Reshaping a nanobody against a Flavonifractor peptidoglycan binding-like domain

A surface that sets exposed hydrophobic groups beside charged ones asks two things of a binder: it must cover the first closely without stranding the second away from water. The chosen site on a peptidoglycan binding-like domain-containing protein from Flavonifractor posed this problem. Its helices presented P18, M22, F70 and F71 along with E25, R78, R81 and R82, and an N-terminal loop added Y2 and W4. All structures and binding effects described here were computational estimates, which only experiments could confirm.

Target sequence: MYDWTPIPPGGRSAALQPAQAMFLELSQVLNGPQPGPVDGRHSGTSIQNVLWLQRMLGQAQTGVLDGPLFFRLAHLHRLCRRCGGT

Starting nanobody sequence: QVQLVESGGGSVQAGGSLRLSCAASGQTSSVELFGWFRQAPGKEREGVAALMVEFGVAYYADSVKGRFTVSLDNAKNTVYLQMNSLKPEDTALYYCAATDDIPPDPPTASSFDYWGQGTQVTVSA

Predicted structure:
Amino acid sequence: MYDWTPIPPGGRSAALQPAQAMFLELSQVLNGPQPGPVDGRHSGTSIQNVLWLQRMLGQAQTGVLDGPLFFRLAHLHRLCRRCGGT
Amino acid sequence: QVQLVESGGGSVQAGGSLRLSCAASGQTSSVELFGWFRQAPGKEREGVAALMVEFGVAYYADSVKGRFTVSLDNAKNTVYLQMNSLKPEDTALYYCAATDDIPPDPPTASSFDYWGQGTQVTVSA
Repeated sequence: MYDWTPIPPGGRSAALQPAQAMFLELSQVLNGPQPGPVDGRHSGTSIQNVLWLQRMLGQAQTGVLDGPLFFRLAHLHRLCRRCGGT
Repeated sequence: QVQLVESGGGSVQAGGSLRLSCAASGQTSSVELFGWFRQAPGKEREGVAALMVEFGVAYYADSVKGRFTVSLDNAKNTVYLQMNSLKPEDTALYYCAATDDIPPDPPTASSFDYWGQGTQVTVSA
């Protein structure tokens, strides 16, 4: 179980892996998110996907993944999962 | 419909540990989010922890970070709250909650549809 500590650009955390997995799945059904590794490293595509989400939500584009942003990502991912793509 | 039954409450001295259990039954496959809440006498019910089922991701109140751990045993449909380094201010009635949705903001009590009856935790100085 993870305490949710904000993950800045360049950070590393196992807690990032669920978010990276969600972005990977979203990249298959949405324009914007890009497929990337699920490795807990907040670099490259991981940062770009967080910036995309922040831009979509009208938030400051810090590239920081925090708890509130994670819930917004999980909410979006659930909506897309419920809509179901094969 | 989901039914939740808490257990594992009791009395413990400050610095001690307890593990609460929440047995879920019914349409448990639809649950997306579990939560633990607590209410002390004369206070409002407050969120303690939340667990997203699909990813096993936990979120904690600042007052319990590093001391409490939420977990799920999918085979038993049981959510646990491991409470370590207990303090007298952790004394409360602890509730398990569940819902089939993931809200766009950190969850509050209103985010949850199903509730247990609670289990008392008392921490003496």

Residues were numbered sequentially along each chain, not by an antibody scheme. The nanobody engaged the site mainly through CDR2 (including positions 51 to 59) and CDR3 (including 100 to 112). Every mutation was made in the nanobody, and each design was compared with the working design, the best obtained up to that point.

The combination Y59→I + D100→N + P106→Y gave a much higher predicted affinity than the starting nanobody. Proline 106 had touched only the target's P68, whereas tyrosine reached W4, G67, P68 and F71, plausibly covering more nonpolar surface. Isoleucine 59 retained the contacts with target W4 and F71, and asparagine 100 retained a backbone hydrogen bond to target R78. The pose also shifted, and no single mutation could be credited. All three entered the working design.

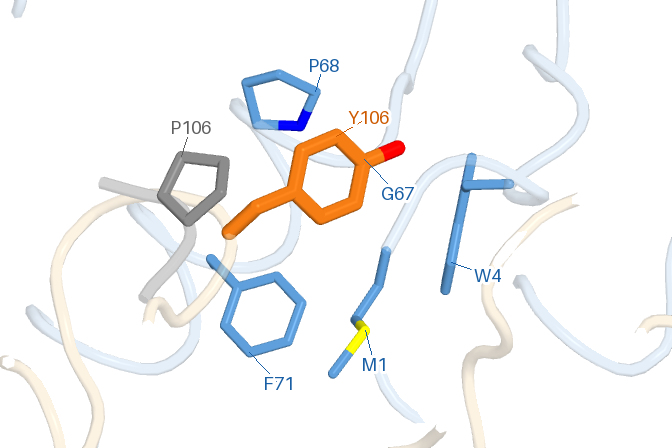
P106→Y beside target W4, G67, P68 and F71, with the old side chain gray, the new one orange and target residues blue. Here and below, any dashes link polar atoms that lie close in one sampled model; the description keeps to bonds found in a majority of the models.

With D101→V + P103→Y, the nanobody was predicted to bind far more weakly, and no reliable complex was obtained. D101 had formed salt bridges with target R78 and R82, which valine cannot make. P103 had only grazed the target, although its ring may have helped shape CDR3.

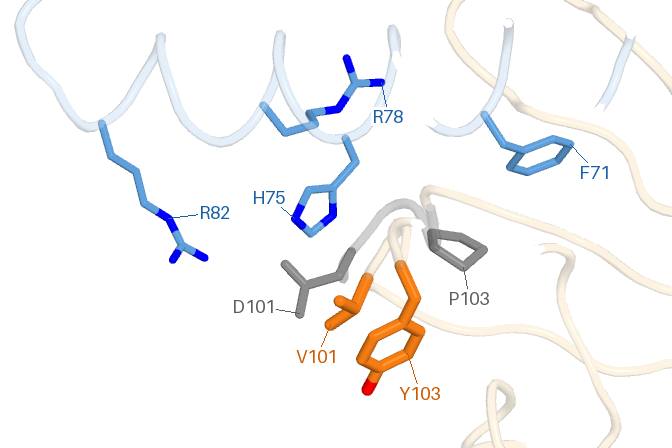
D101→V and P103→Y near target F71, H75, R78 and R82.

E54→L + I59→Y + P107→M was expected to hurt greatly. Leucine removed the charge that paired with target R81, while the other mutations replaced compact side chains resting on target F71. The model could not place this binder with confidence, so the cause remained uncertain.

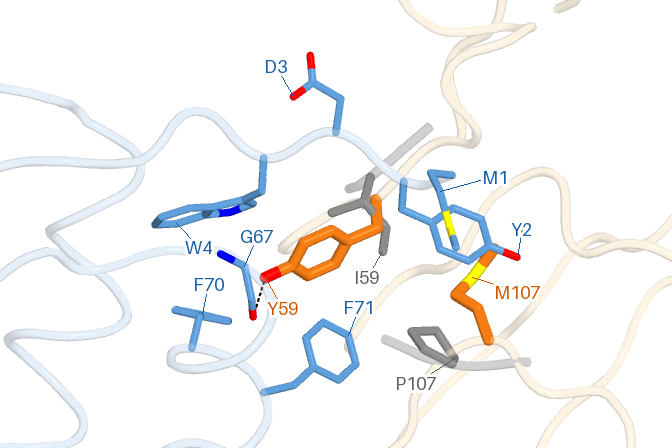
I59→Y and P107→M near target W4, F70 and F71.

Predicted affinity was much lower for I102→L + D105→F, which also lacked a dependable pose. I102 had lain against target F71, A74 and H75, with a backbone hydrogen bond to H75, whereas D105 was peripheral. Either the altered branching at 102 or the new ring at 105 might have disturbed the loop.

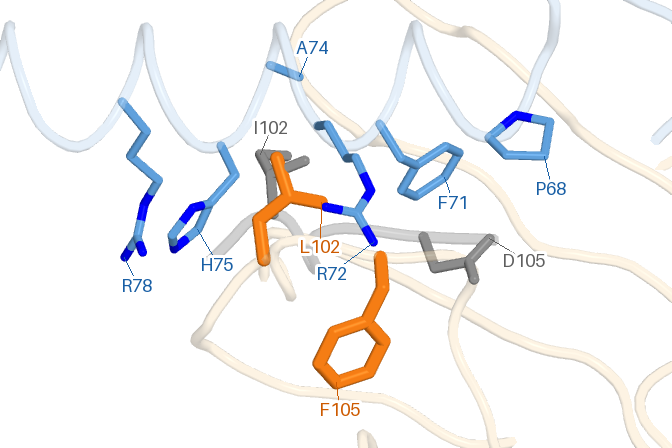
I102→L and D105→F near target P68, F71, A74 and H75.

F55→Y + I59→Y was markedly inferior by the score. Tyrosine 55 kept the contacts with target P18 and M22 but lost H77, while tyrosine 59 added Y2 and F70. The binder gained other contacts with target Y2, yet N100 lost its hydrogen bond to R78 and I102 its packing on H75. Gains on one side of the site may thus have cost fit on the other.

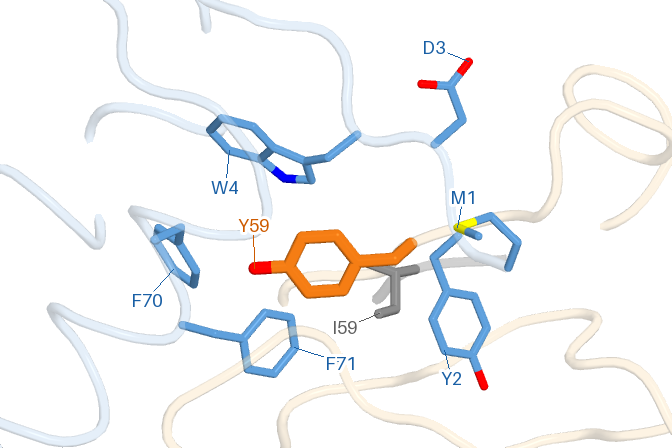
I59→Y beside target Y2, W4, F70 and F71.

The pair I59→Y + D105→E was likewise predicted to bind much more weakly. Tyrosine added target F70 to the W4 and F71 contacts, and glutamate merely brushed F71. These contacts did not explain the loss.

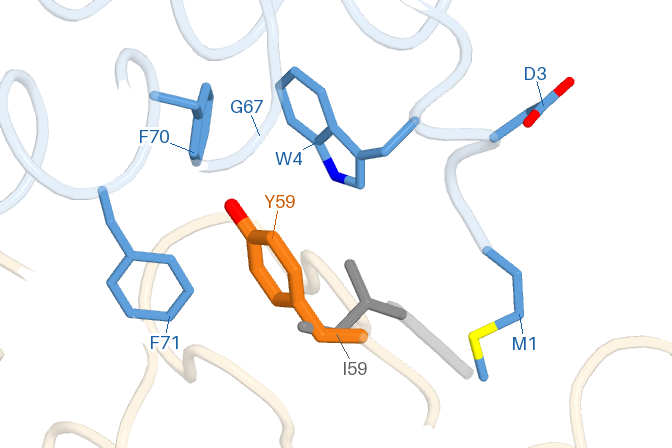
I59→Y beside target W4, F70 and F71.

For I59→F + D105→N + Y106→H, computed affinity fell sharply. Phenylalanine 59 reached the same three target aromatics as tyrosine just had, and position 105 stayed marginal. Histidine 106, however, touched only target M1, giving up W4, G67, P68 and F71. That lost coverage was a plausible contributor.

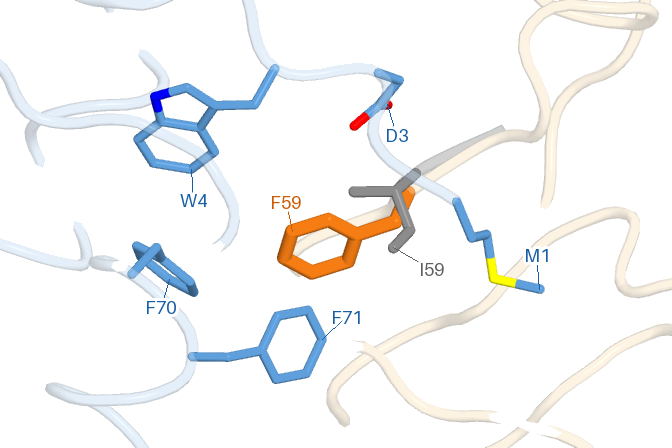
I59→F beside target W4, F70 and F71.

N100→S + P103→V was expected to hurt severely and yielded no convincing pose. Serine could in principle have preserved the backbone hydrogen bond to target R78, and P103 made little contact. A change in CDR3 conformation was therefore a possible, unproven explanation.

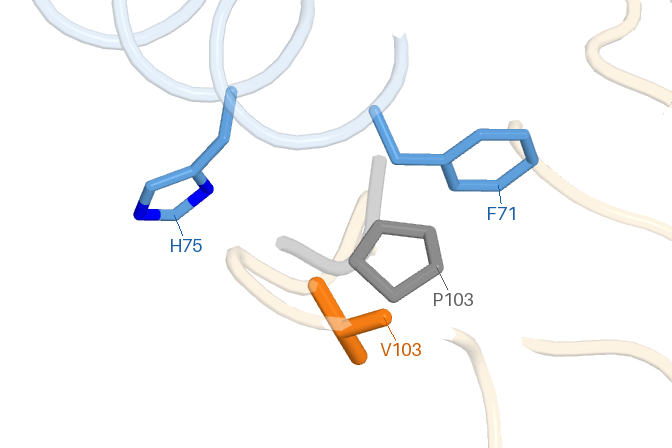
P103→V near target F71 and H75.

The design carrying I59→P + Y106→T was far inferior by the score, and its placement was unresolved. Both original residues had packed against target W4 and F71. Threonine offers much less surface than tyrosine, and proline may have distorted the backbone at 59.

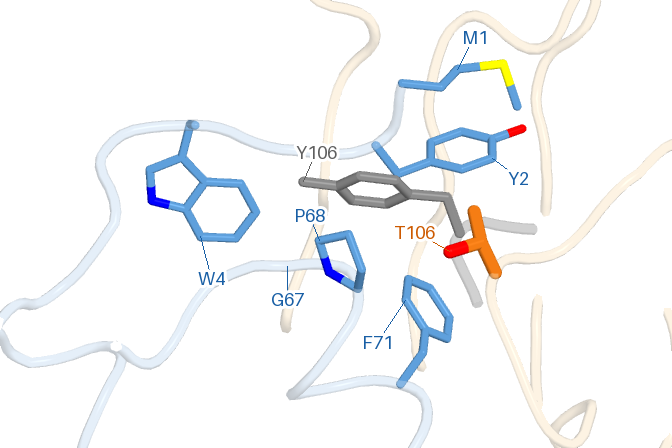
Y106→T near target W4, G67, P68 and F71.

F55→L + I59→L lowered predicted affinity greatly, leaving no trustworthy model of the complex. F55 had spanned target P18, M22 and H77, and I59 had met W4 and F71. Both replacements were hydrophobic, which suggested that shape mattered at one or both positions.

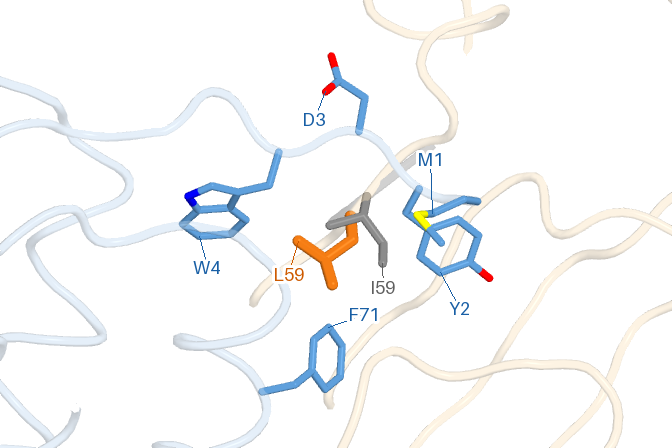
I59→L near target W4 and F71.

Much weaker binding was also predicted for E54→D + N100→Y + P107→V. Aspartate shortened the side chain that reached target R81, tyrosine added bulk near R78, and valine replaced a proline lying on F71. Without a well-defined pose, these effects could not be assessed.

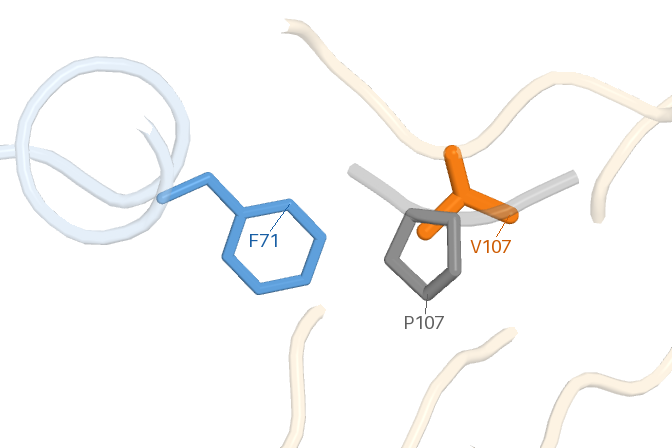
P107→V near target F71.

E54→H + D105→H was predicted to bind more tightly. E54 had formed a salt bridge with target R81 but also lay near the like-charged E25. Histidine packed against R81 instead, presumably easing that repulsion, and the binder's E32 now formed a salt bridge with R81. Binder I102 gained contact with target R78, while M52 lost F71. H105 scarcely touched the target, although its contribution could not be excluded. Both mutations were carried forward.

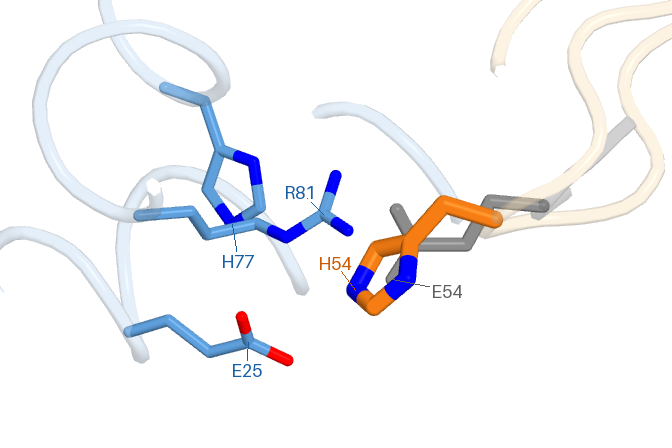
E54→H beside target E25, H77 and R81.

P104→F + P107→V proved far inferior by the score, with no credible pose. P104 had rested on target H75, and P107 on Y2 and F71. Replacing both prolines may have loosened the loop as well as changing its packing.

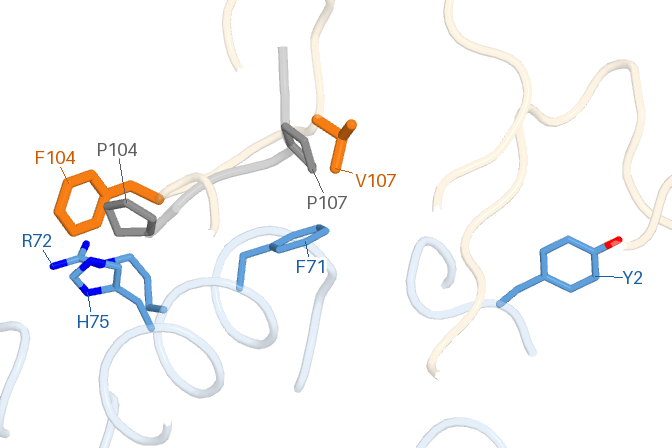
P104→F and P107→V near target Y2, F71 and H75.

Predicted affinity was lower with D101→Y + Y106→L. Tyrosine 101 traded the salt bridges to target R78 and R82 for packing on H75. Leucine 106 still covered target G67, P68 and F71 but missed Y2 and W4. The binder's H54 and N100 also lost their contacts with R81 and R78, and added packing on target F71 apparently did not compensate.

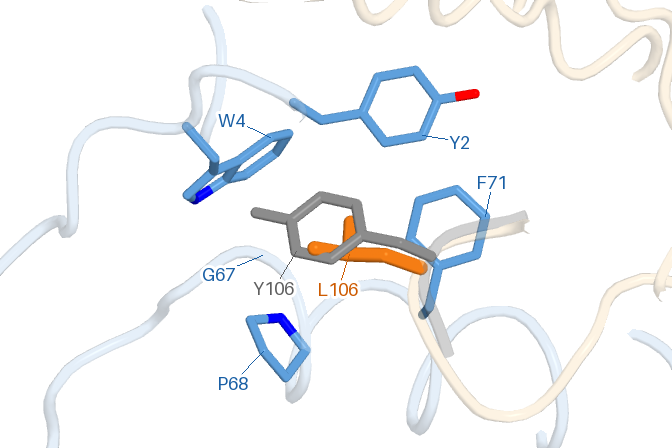
Y106→L beside target Y2, W4, G67, P68 and F71.

M52→L + F112→Y was expected to help. In the working design, methionine 52 had packed only on target F70, whereas leucine met both F70 and F71, perhaps fitting the aromatic pair more snugly. Binder I59 gained contact with target W4 as Y106 lost it, and I102 lost its packing on H75. Neither residue at 112 made a stable target contact, though an indirect effect was possible. Both mutations joined the working design.

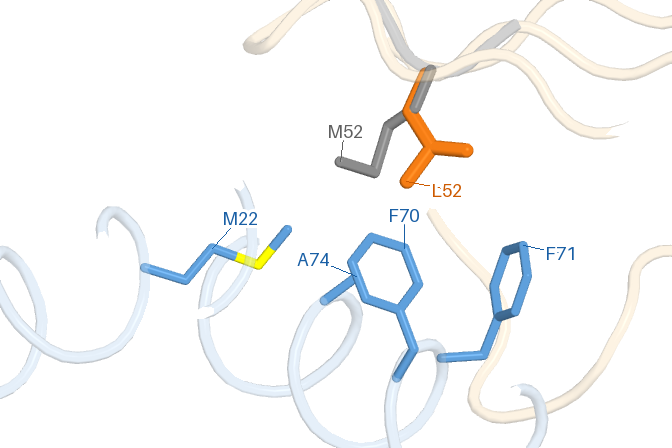
M52→L beside target M22, F70, F71 and A74.

Introducing V57→K + D101→E made the predicted affinity much lower. V57 had packed on target P18 and F70, and D101 had paired with R78 and R82, but neither replacement held a steady contact. N100 also lost its hydrogen bond to target R78. Lysine probably suited the nonpolar patch poorly, and keeping the negative charge at 101 did not preserve the salt bridges in this combination.

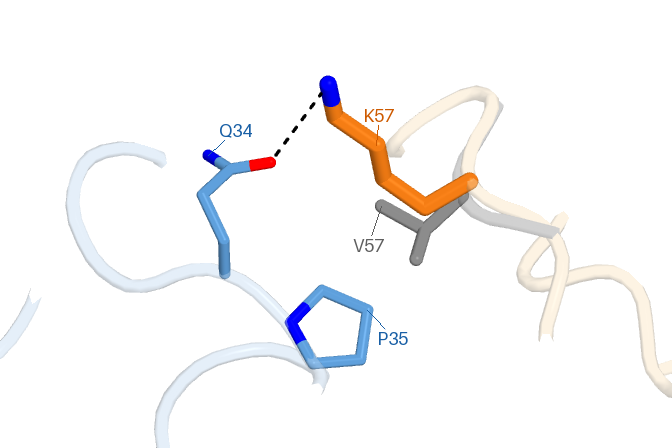
V57→K with target Q34 and P35, the old binder being laid onto the new pose.

F55→W + Y106→P was predicted to bind more weakly. Tryptophan kept the same partners, target P18, A21, M22 and H77, but proline 106 retained only Y2. Binder H105 picked up target G67 and P68, while D101 lost its salt bridge to R82 and P104 its contact with H75. The reduced coverage at 106 seemed the likelier cause, although it was not isolated.

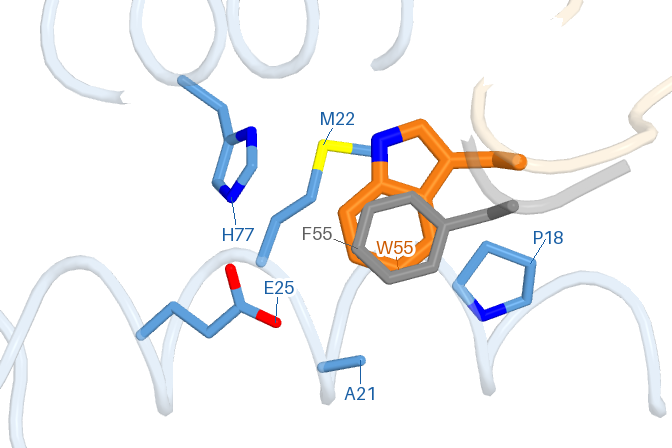
F55→W beside target P18, A21, M22 and H77.

The best design overall therefore carried M52→L + E54→H + Y59→I + D100→N + D105→H + P106→Y + F112→Y. It was far superior to the starting nanobody by the score, and its interface was modelled with confidence.

Final nanobody sequence: QVQLVESGGGSVQAGGSLRLSCAASGQTSSVELFGWFRQAPGKEREGVAALLVHFGVAIYADSVKGRFTVSLDNAKNTVYLQMNSLKPEDTALYYCAATNDIPPHYPTASSYDYWGQGTQVTVSA

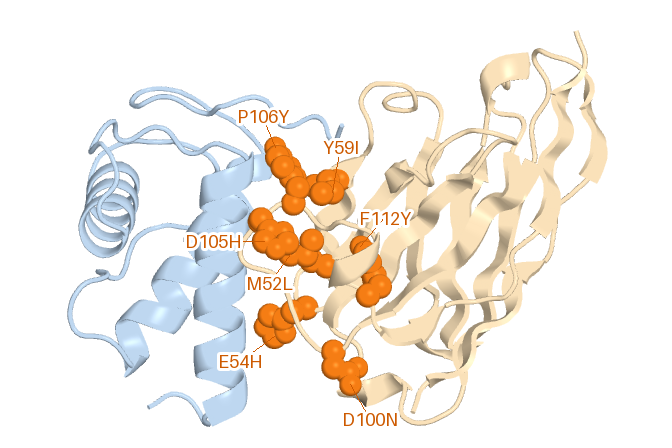
The whole final complex, with the target pale blue, the binder pale orange and side chains that differ from the start as orange spheres.

Because mutations were always combined, the preferences at individual positions remained inferences. The predictions favored closely fitted hydrophobic side chains around target F70 and F71, supplied by the binder's L52, V57, I59, I102 and P107. They also favored an aromatic ring at 55 over target P18, A21, M22 and H77, and tyrosine at 106 across Y2, G67, P68 and F71. On the charged side, they favored acidic E32 and D101 against target R78, R81 and R82, the backbone hydrogen bond from N100 to R78, and histidine at 54, where an acid lay close to target E25. The framework added backbone hydrogen bonds to target M1 and D3, and a salt bridge from K65 to D3.

The changes to avoid, on these predictions, were aromatic residues at 59, smaller residues at 106, lysine at 57, and replacement of D101 or the prolines at 103, 104 and 107. Extra contacts at one position were no guarantee of higher predicted affinity, and the favored designs covered the aromatic patch while keeping the target's arginines engaged.